Scientist: The target is an Activator of Hsp90 ATPase-like protein from Bacteroidota: MKKLEFKINIAANPQKVWDTMLNLETYQEWVGVSWPGSTYKGEWKQGQELRFVSTEGGGTLAKVEELQPQAYIFAKHIAVINNDGTEDRSSEIAQGWIGTTEAYTFTESNGGTELKVELHTSPEWESMFNEGWPDALAKLKEICERP

The starting minibinder is: DLYMEDVILYTLSIKEAKKRLGRDLSDDEVAFTWDVWHDELRANPALRNDAEGLAQIVAAKVKARQ

Backbone model:
Amino acid sequence: MKKLEFKINIAANPQKVWDTMLNLETYQEWVGVSWPGSTYKGEWKQGQELRFVSTEGGGTLAKVEELQPQAYIFAKHIAVINNDGTEDRSSEIAQGWIGTTEAYTFTESNGGTELKVELHTSPEWESMFNEGWPDALAKLKEICERP
Amino acid sequence: DLYMEDVILYTLSIKEAKKRLGRDLSDDEVAFTWDVWHDELRANPALRNDAEGLAQIVAAKVKARQ
């Protein structure tokens, strides 16, 4: 497992960044820059499971291990979701995916927010994440900073 | 927030590359594998329907690079 980190400074308070990041319509907009057609089902509550899926139907099932409103989210992937909506926990790829994590830290700074995204994942996927996350975060910043 | 189908397809190419090298990939080799995988699919989109063939092509290029 390797830790990847992405940071961005956003000229909006943590509540605005949190709401924009997690609201379904704006979520689809900022994530969709890098992963078009991405959506999710479920609630952002500690202990709950969220289904992150694309227009292809496939995706990932993640558990919200910790959630501190407007401050922190820690989520762990617990299954691969196949295109038909079924869960895969047994394939070699699913076994490598399960247990990888995403953490989001929102730190207030000078009336704005520093957002840090931390992934704990396979080194094999580093280039894929490095390509996708910076553009997605730049879009999130753009949305948050709209008049 | 990922194209899981792409993750699956790309990971099969990674696994074949590791098999041919007999070891894990370095960070540089991972980056090269990603670039080759992307280029091959751009040149021949039909390879999305031939995961094993794509993996063999990508892994051969990764092996040949070293």
């Amino acid at each position: 497992m390797k830790k990847l980190e992405f940071k961005i400074n956003i000229a909006a308070n943590p509540q605005k960044v949190w709401d924009t990041m997690l609201n379904l319509e704006t979520y689809q907009e900022w994530v969709g820059v890098s992963w078009p057609g991405s959506t999710y089902k479920g609630e952002w509550k500690q202990g709950q499971e969220l289904r992150f899926v694309s227009t292809e139907g496939g995706g990932t099932l993640a558990k919200v291990e910790e959630l501190q409103p407007q401050a922190y989210i820690f989520a762990k992937h617990i299954a691969v979701i196949n295109n038909d909506g079924t869960e895969d926990r047994s394939s070699e790829i699913a076994q490598g995916w399960i247990g990888t994590t995403e953490a989001y830290t929102f730190t207030e700074s000078n009336g704005g927010t520093e957002l840090k995204v931390e992934l704990h994942t396979s080194p094999e996927w580093e280039s894929m994440f490095n390509e996708g996350w910076p553009d997605a975060l730049a879009k999130l910043k753009e949305i948050c900073e709209r008049p | 927030d990922l194209y899981m189908e792409d993750v699956i397809l790309y990971t099969l190419s990674i696994k074949e590359a590791k098999k041919r090298l007999g070891r894990d990939l370095s960070d540089d080799e991972v980056a090269f594998t990603w670039d080759v995988w992307h280029d091959e699919l751009r040149a021949n989109p039909a390879l999305r329907n031939d995961a094993e063939g794509l993996a063999q092509i990508v892994a051969a290029k990764v092996k040949a690079r070293q």

All structures and binding outcomes here are computed predictions, not experimental measurements.

What happens when the binder takes methionine 4 to arginine and tryptophan 34 to isoleucine?

Colleague: Met4, in the binder's first helix, rests against target Gly59, Val80 and Trp97. Trp34, in its second helix, touches target Ser127 and Met128 and hydrogen-bonds to Glu131. The mutant ranks lower and has no reliable pose, so the starting design remains our template. Lost nonpolar packing at either position could be responsible.

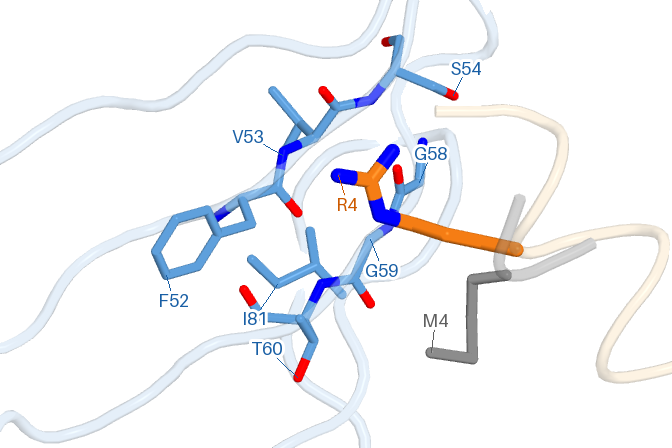
Methionine 4 to arginine is overlaid on the earlier pose near target Phe52, Gly59 and Thr60, with the old side chain gray, the new one orange and target residues blue. Dashes in these pictures mark polar contacts in a single prediction; the text follows the consensus of the predictions, so the two can differ.

Scientist: What about threonine 11 to tryptophan with isoleucine 14 to lysine?

Colleague: In the first helix, Thr11 touches target Ile93 and hydrogen-bonds to Trp125, while Ile14 lies against target Glu124. Predicted affinity falls, and the binder cannot be placed with confidence. Tryptophan may be too bulky for the threonine site, though the lysine could also contribute.

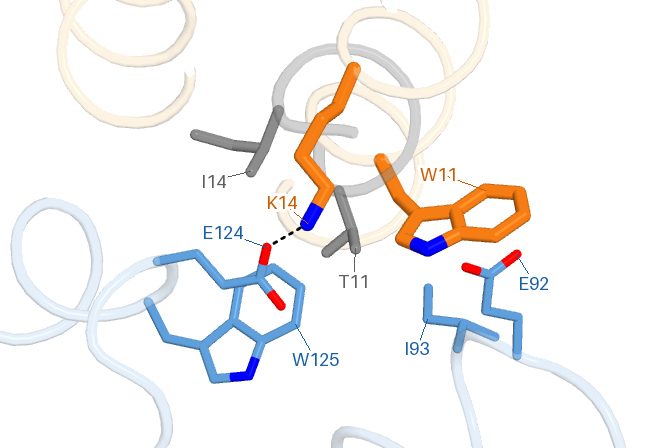
Threonine 11 to tryptophan and isoleucine 14 to lysine are shown with target Glu92, Ile93, Glu124 and Trp125.

Scientist: And valine 7 to asparagine alone?

Colleague: The binder's Val7 nestles against target Trp125 and Met128. This substitution is disfavored by the calculation, leaving no trustworthy pose. An amide probably pays a cost for leaving water that these largely nonpolar neighbors cannot repay.

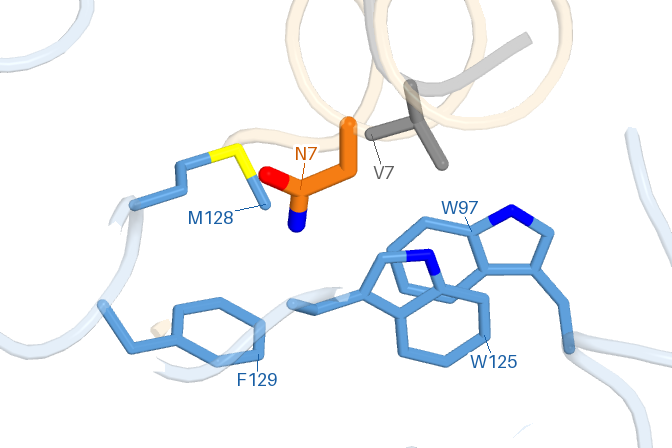
Valine 7 to asparagine appears among target Trp97, Trp125, Met128 and Phe129.

Scientist: How does leucine 2 to valine fare?

Colleague: Leu2, in the binder's opening loop, contacts target Trp35, Trp97 and Phe129. Predicted binding is about the same, and the template stays. Valine touches target Pro36, while binder Tyr3 leaves target Pro36 and Ser54 for Trp97, Phe129 and a hydrogen bond to Glu102. The tyrosine may be compensating for the lost leucine.

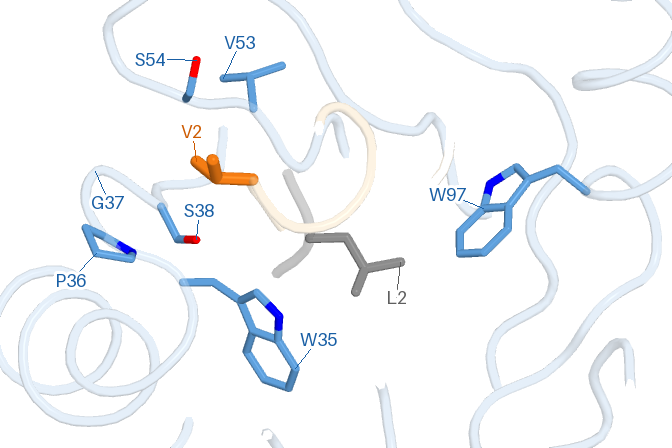
Leucine 2 to valine is drawn with target Trp35, Pro36, Ser54 and Trp97.

Scientist: Suppose we pair tyrosine 10 to histidine with aspartate 27 to tyrosine?

Colleague: Binder Tyr10 leans on target Trp125 and hydrogen-bonds to the Glu124 backbone. Asp27, in the second helix, forms a salt bridge with target Lys2 but sits near the like-charged Glu126. The pair is predicted to be harmful, and its placement is uncertain. Histidine may lack tyrosine's reach, but the two effects cannot be separated.

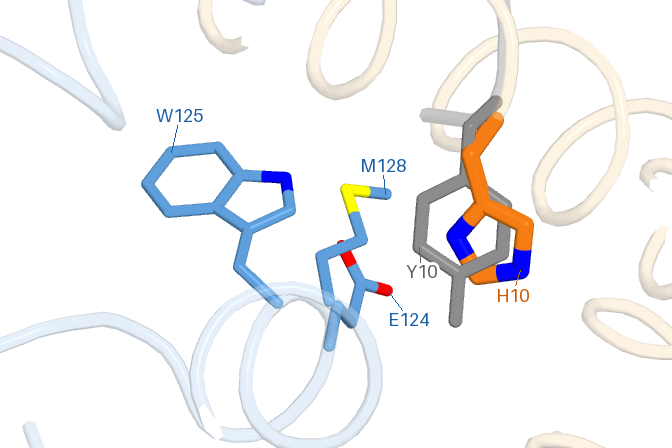
Tyrosine 10 to histidine is shown beside target Glu124, Trp125 and Met128.

Scientist: What of tyrosine 10 to asparagine with lysine 15 to arginine?

Colleague: Tyr10 has those same contacts, and binder Lys15 makes a salt bridge with target Glu92. Predicted binding is weaker, with no dependable pose. Since arginine preserves the charge, I suspect the loss of the tyrosine, though neither substitution is isolated.

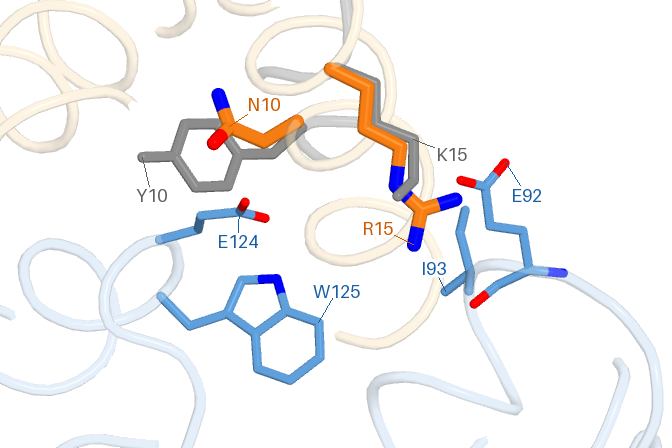
Tyrosine 10 to asparagine and lysine 15 to arginine are overlaid on the earlier pose near target Glu92, Glu124 and Trp125.

Scientist: How about tyrosine 3 to methionine and tryptophan 34 to tyrosine?

Colleague: Binder Tyr3 touches target Trp35, Pro36 and Ser54, hydrogen-bonding to the Pro36 backbone. Trp34 covers target Ser127, Met128 and Glu131. The mutant ranks higher and becomes the template. Met3 settles against target Trp35 and Phe129, and Tyr34 keeps tryptophan's contacts, including the Glu131 hydrogen bond. Elsewhere, binder Tyr10 gains target Met128, and binder Asp27 loses both charged neighbors. Flexible methionine may suit the aromatic patch, but either substitution could supply the gain.

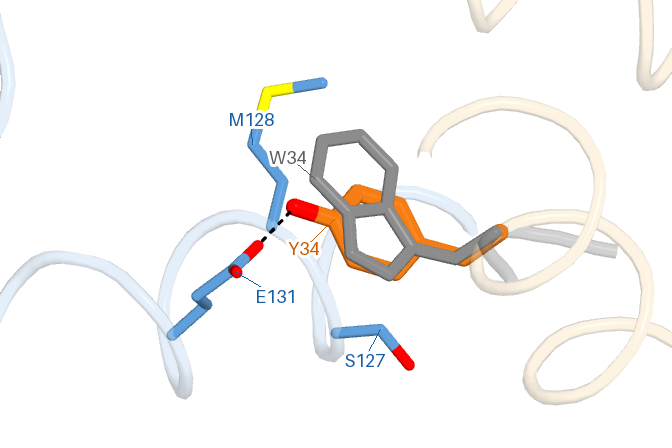
Tryptophan 34 to tyrosine appears with target Ser127, Met128 and Glu131.

Scientist: On that template, what do aspartate 1 to serine and leucine 21 to valine do?

Colleague: Binder Asp1 now touches target Ser54 and hydrogen-bonds to it through its own backbone, while Leu21 has no consistent target contact. The ranking is essentially unchanged, so neither is kept. Ser1 only grazes target Trp35 and Ser38, and Val21 also lacks a steady partner. The aspartate's contact seems dispensable.

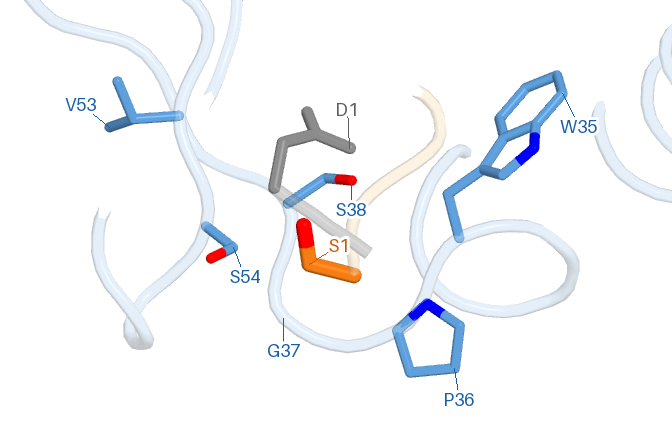
Aspartate 1 to serine is shown near target Trp35, Ser38 and Ser54, with the old binder overlaid on the new pose.

Scientist: And methionine 3 to phenylalanine with valine 7 to tyrosine?

Colleague: Met3 meets target Trp35 and Phe129, and Val7 meets target Trp97, Trp125 and Met128. The calculation disfavors this mutant. Phe3 adds target Trp97, and Tyr7 trades target Met128 for Ile93, hydrogen-bonding to its backbone. However, binder Thr11 loses its hydrogen bond to target Trp125. Two added rings may crowd this face of the helix.

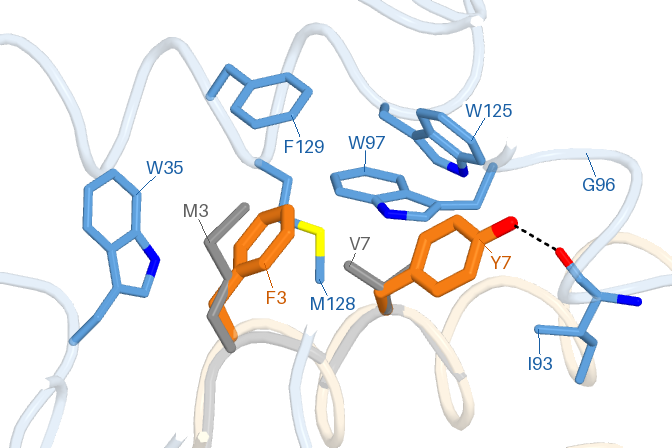
Methionine 3 to phenylalanine and valine 7 to tyrosine are drawn among target Trp35, Ile93, Trp97, Trp125 and Phe129.

Scientist: What follows from aspartate 1 to threonine and methionine 4 to serine?

Colleague: Asp1 lies on target Ser54, and Met4 on target Gly59, Val80 and Trp97. Predicted affinity falls. In a shifted pose, the Thr1 backbone hydrogen-bonds to target Glu102, and Ser4 to the target backbone at Phe52 and Gly58. Binder Leu2 gains target Trp133, but Ile8 loses target Ile93 and Tyr34 loses its hydrogen bond. The new polar contacts may not make up for methionine's packing.

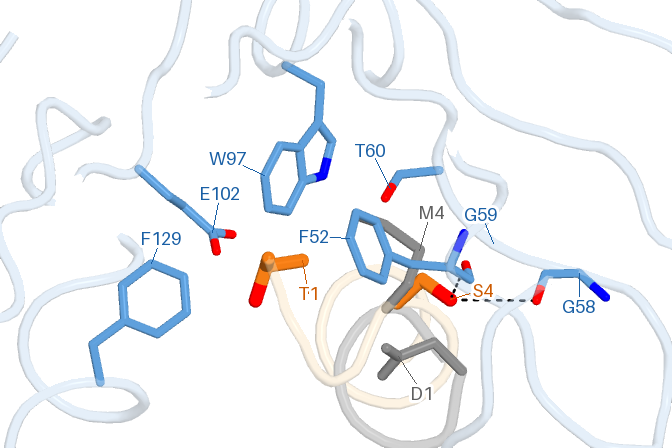
Aspartate 1 to threonine and methionine 4 to serine appear near target Phe52, Gly58 and Glu102, with the old binder overlaid on the new pose.

Scientist: How do methionine 4 to glutamine and threonine 11 to glycine compare?

Colleague: Met4 occupies that same site, and Thr11 links target Ile93 and Trp125. This mutant ranks below the template and yields no convincing pose. Glutamine is more polar than methionine, while glycine removes a hydrogen-bonding side chain and tends to loosen helices, so either could be the cause.

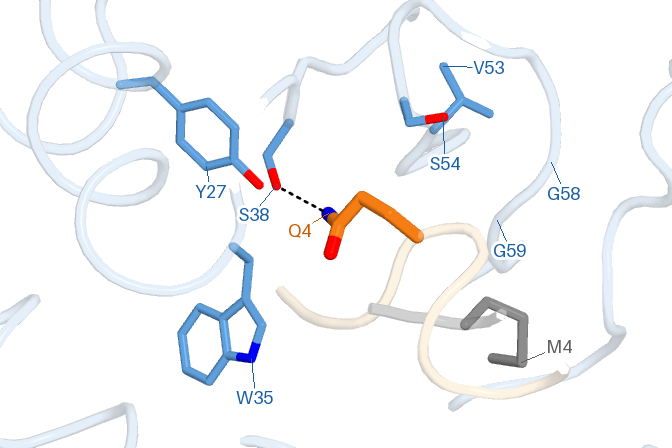
Methionine 4 to glutamine is shown with target Trp35, Val53, Ser54 and Gly59.

Scientist: What if aspartate 1 to serine comes with serine 13 to alanine?

Colleague: Asp1 has its backbone hydrogen bond to target Ser54, and Ser13, in the binder's first helix, makes no lasting contact. The pair is predicted to be harmless but no help, so the template stays. Ser1 again just brushes target Trp35 and Ser38, and Ala13 finds no regular partner. Binder Glu5 approaches the like-charged target Glu56, and binder Val7 loses target Met128, apparently at little net cost.

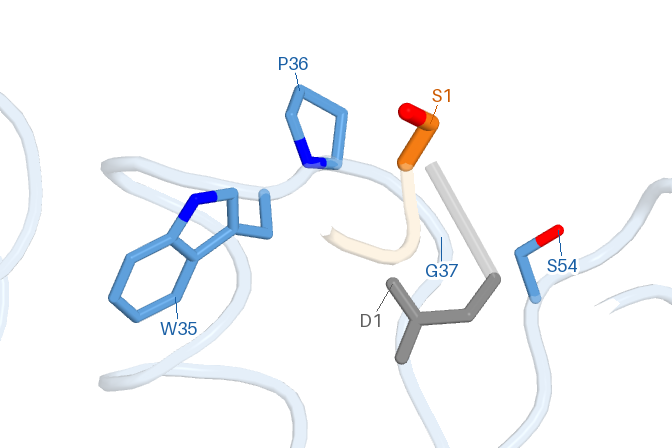
Aspartate 1 to serine appears beside target Trp35, Pro36 and Ser54, with the old binder overlaid on the new pose.

Scientist: What about methionine 4 to arginine by itself?

Colleague: That changes only the residue facing target Gly59, Val80 and Trp97. It is predicted to be harmful, again without a reliable pose. Arginine is thus disfavored even without isoleucine at position 34, probably because its charge suits this nonpolar site poorly.

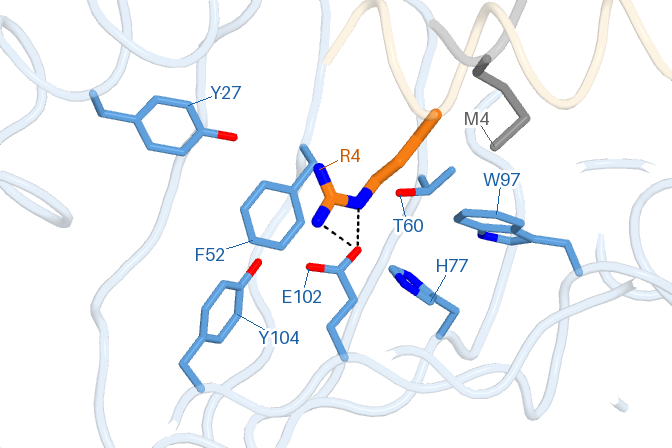
Methionine 4 to arginine is drawn with target Phe52, Thr60, Trp97 and Glu102.

Scientist: And methionine 4 to proline?

Colleague: Met4 reaches those same target residues from the first turn of the binder's helix. Predicted binding is weaker. Pro4 keeps target Gly59 and Trp97 and adds Thr60, but no longer touches Val80. Binder Asp1 gains target Trp133, while binder Val7 loses target Met128. Being nonpolar seems insufficient here: proline may be too short, and its ring also constrains the backbone.

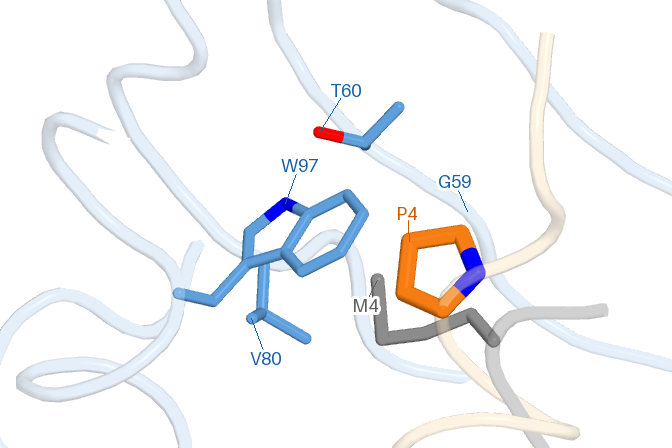
Methionine 4 to proline is shown among target Gly59, Thr60, Val80 and Trp97.

Scientist: Where does aspartate 1 to leucine with glutamate 5 to asparagine rank?

Colleague: Asp1 sits against target Ser54, and Glu5, in the binder's first helix, only skims target Glu56 and Asn83. The mutant ranks lower. Leu1 lodges among target Tyr27, Trp44, Phe52 and Tyr104, and Asn5 touches target Gly57. Leucine would ordinarily suit such aromatic neighbors, so the contacts do not explain the result.

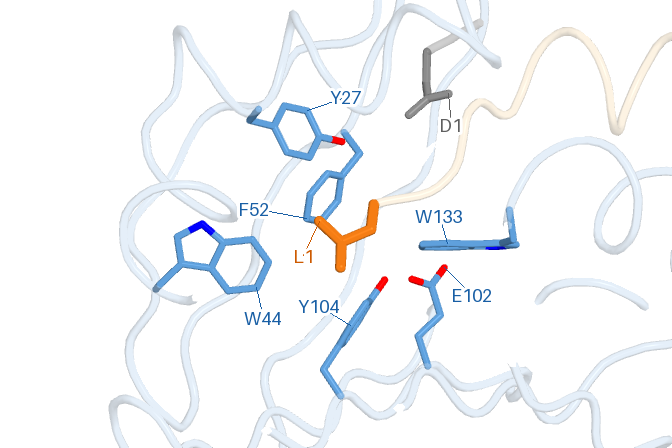
Aspartate 1 to leucine appears among target Tyr27, Trp44, Phe52 and Tyr104, with the old binder overlaid on the new pose.

Scientist: What comes of leucine 2 to tyrosine and tyrosine 34 to asparagine?

Colleague: In this template, Leu2 offers just a backbone hydrogen bond to target Ser54, while Tyr34 spans target Ser127, Met128 and Glu131. The combination is disfavored by the calculation. Tyr2 makes only glancing contact with target Trp35, Pro36 and Ser38. Asn34 retains target Ser127 and the Glu131 hydrogen bond but loses the packing against Met128 and Glu131, and binder Asp35 comes near that glutamate's negative charge. The ring at position 34 may matter beyond its hydrogen bond, though Tyr2 could share the blame.

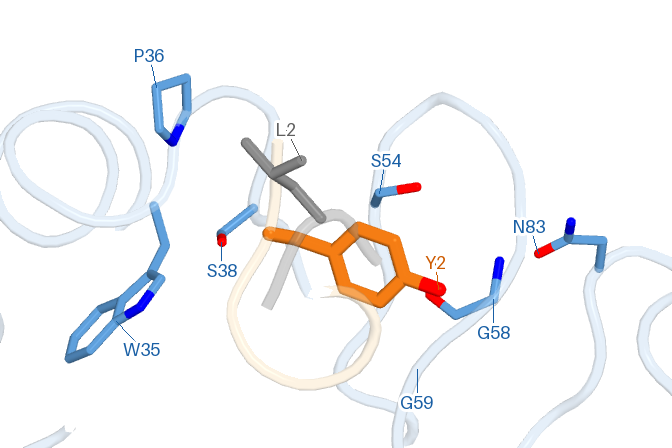
Leucine 2 to tyrosine is drawn near target Trp35, Pro36, Ser38 and Ser54.

Scientist: How about leucine 2 to asparagine?

Colleague: This replaces the same loop residue, held to target Ser54 only through its backbone. Predicted affinity rises sharply, and the mutant becomes the template. Asn2 keeps that bond, adds side-chain hydrogen bonds to target Ser54 and the Gly58 backbone, and fits against Ser38 and Val53. Its neighbors gain too: binder Asp1 forms a backbone-to-backbone hydrogen bond with target Pro36, Met3 reaches target Trp97, and Met4 reaches target Thr60, although Val7 loses target Met128. A compact amide can both donate and accept hydrogen bonds, which probably anchors the loop in a way that leucine, valine and bulky tyrosine do not.

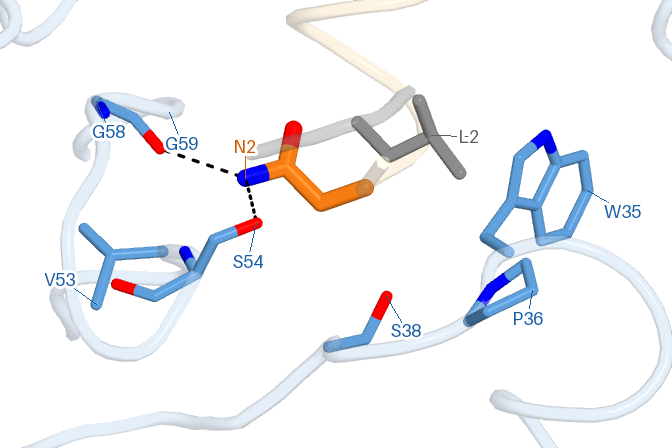
Leucine 2 to asparagine is shown with target Ser38, Val53, Ser54 and Gly58.

Scientist: On that template, what do valine 30 to leucine and histidine 38 to arginine do?

Colleague: Both lie in the binder's second helix, Val30 against target Glu124 and His38 against target Glu131. Predicted binding is stronger, and both are kept. Leu30 still touches target Glu124, and Arg38 forms a salt bridge with target Glu131. In the first helix, Leu12 gains target Ile93 and Ile14 gains target Glu124, while Tyr10 loses its hydrogen bond to that glutamate's backbone. Arginine holds a positive charge more reliably than histidine, which plausibly suits this acidic surface, but the larger leucine may also contribute.

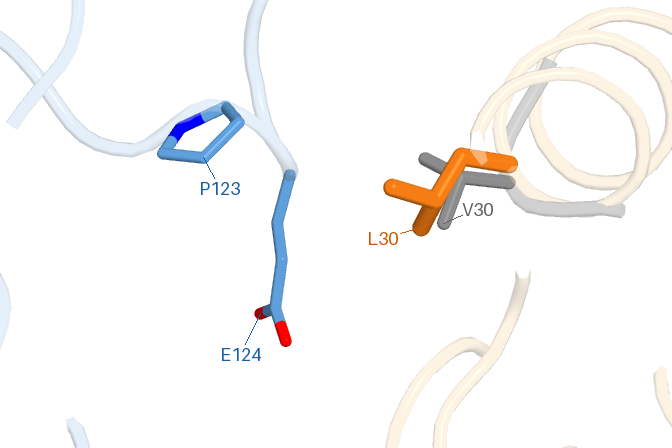
Valine 30 to leucine appears beside target Pro123 and Glu124.

Scientist: Which design ranks highest overall?

Colleague: That mutant does, carrying Asn2, Met3, Leu30, Tyr34 and Arg38. It ranks far above the start, and its interface is predicted with confidence. Its sequence is: DNMMEDVILYTLSIKEAKKRLGRDLSDDELAFTYDVWRDELRANPALRNDAEGLAQIVAAKVKARQ

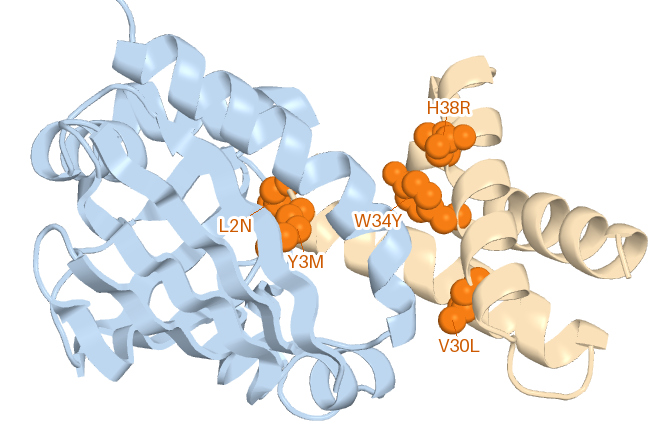
The whole final complex shows the target in pale blue and the binder in pale orange, with side chains that differ from the start as orange spheres.

Scientist: So what does this target want from a binder?

Colleague: The predictions favor a first helix that lays nonpolar side chains across target Trp35, Trp97, Trp125 and Phe129: flexible methionines at binder positions 3 and 4, compact valine at 7 and tyrosine at 10, with threonine at 11 hydrogen-bonding to target Trp125. Just ahead of that helix they favor asparagine at 2, bonded to target Ser54 and Gly58, the clearest gain from a single substitution.

Around this core, the favored design meets the target's glutamates with positive charges, pairing binder Lys15 with Glu92, Lys18 with Glu124, and Arg38 and Arg42 with Glu131, though no mutant isolates these salt bridges. Position 34 appears to suit an aromatic ring that covers target Met128 while hydrogen-bonding to Glu131.

The predictions argue against arginine or proline at 4 and asparagine at 7. Less certainly, since the substitutions come in pairs, they disfavor serine or glutamine at 4, rings at both 3 and 7, smaller residues at 10, tryptophan or glycine at 11, and losing the ring at 34.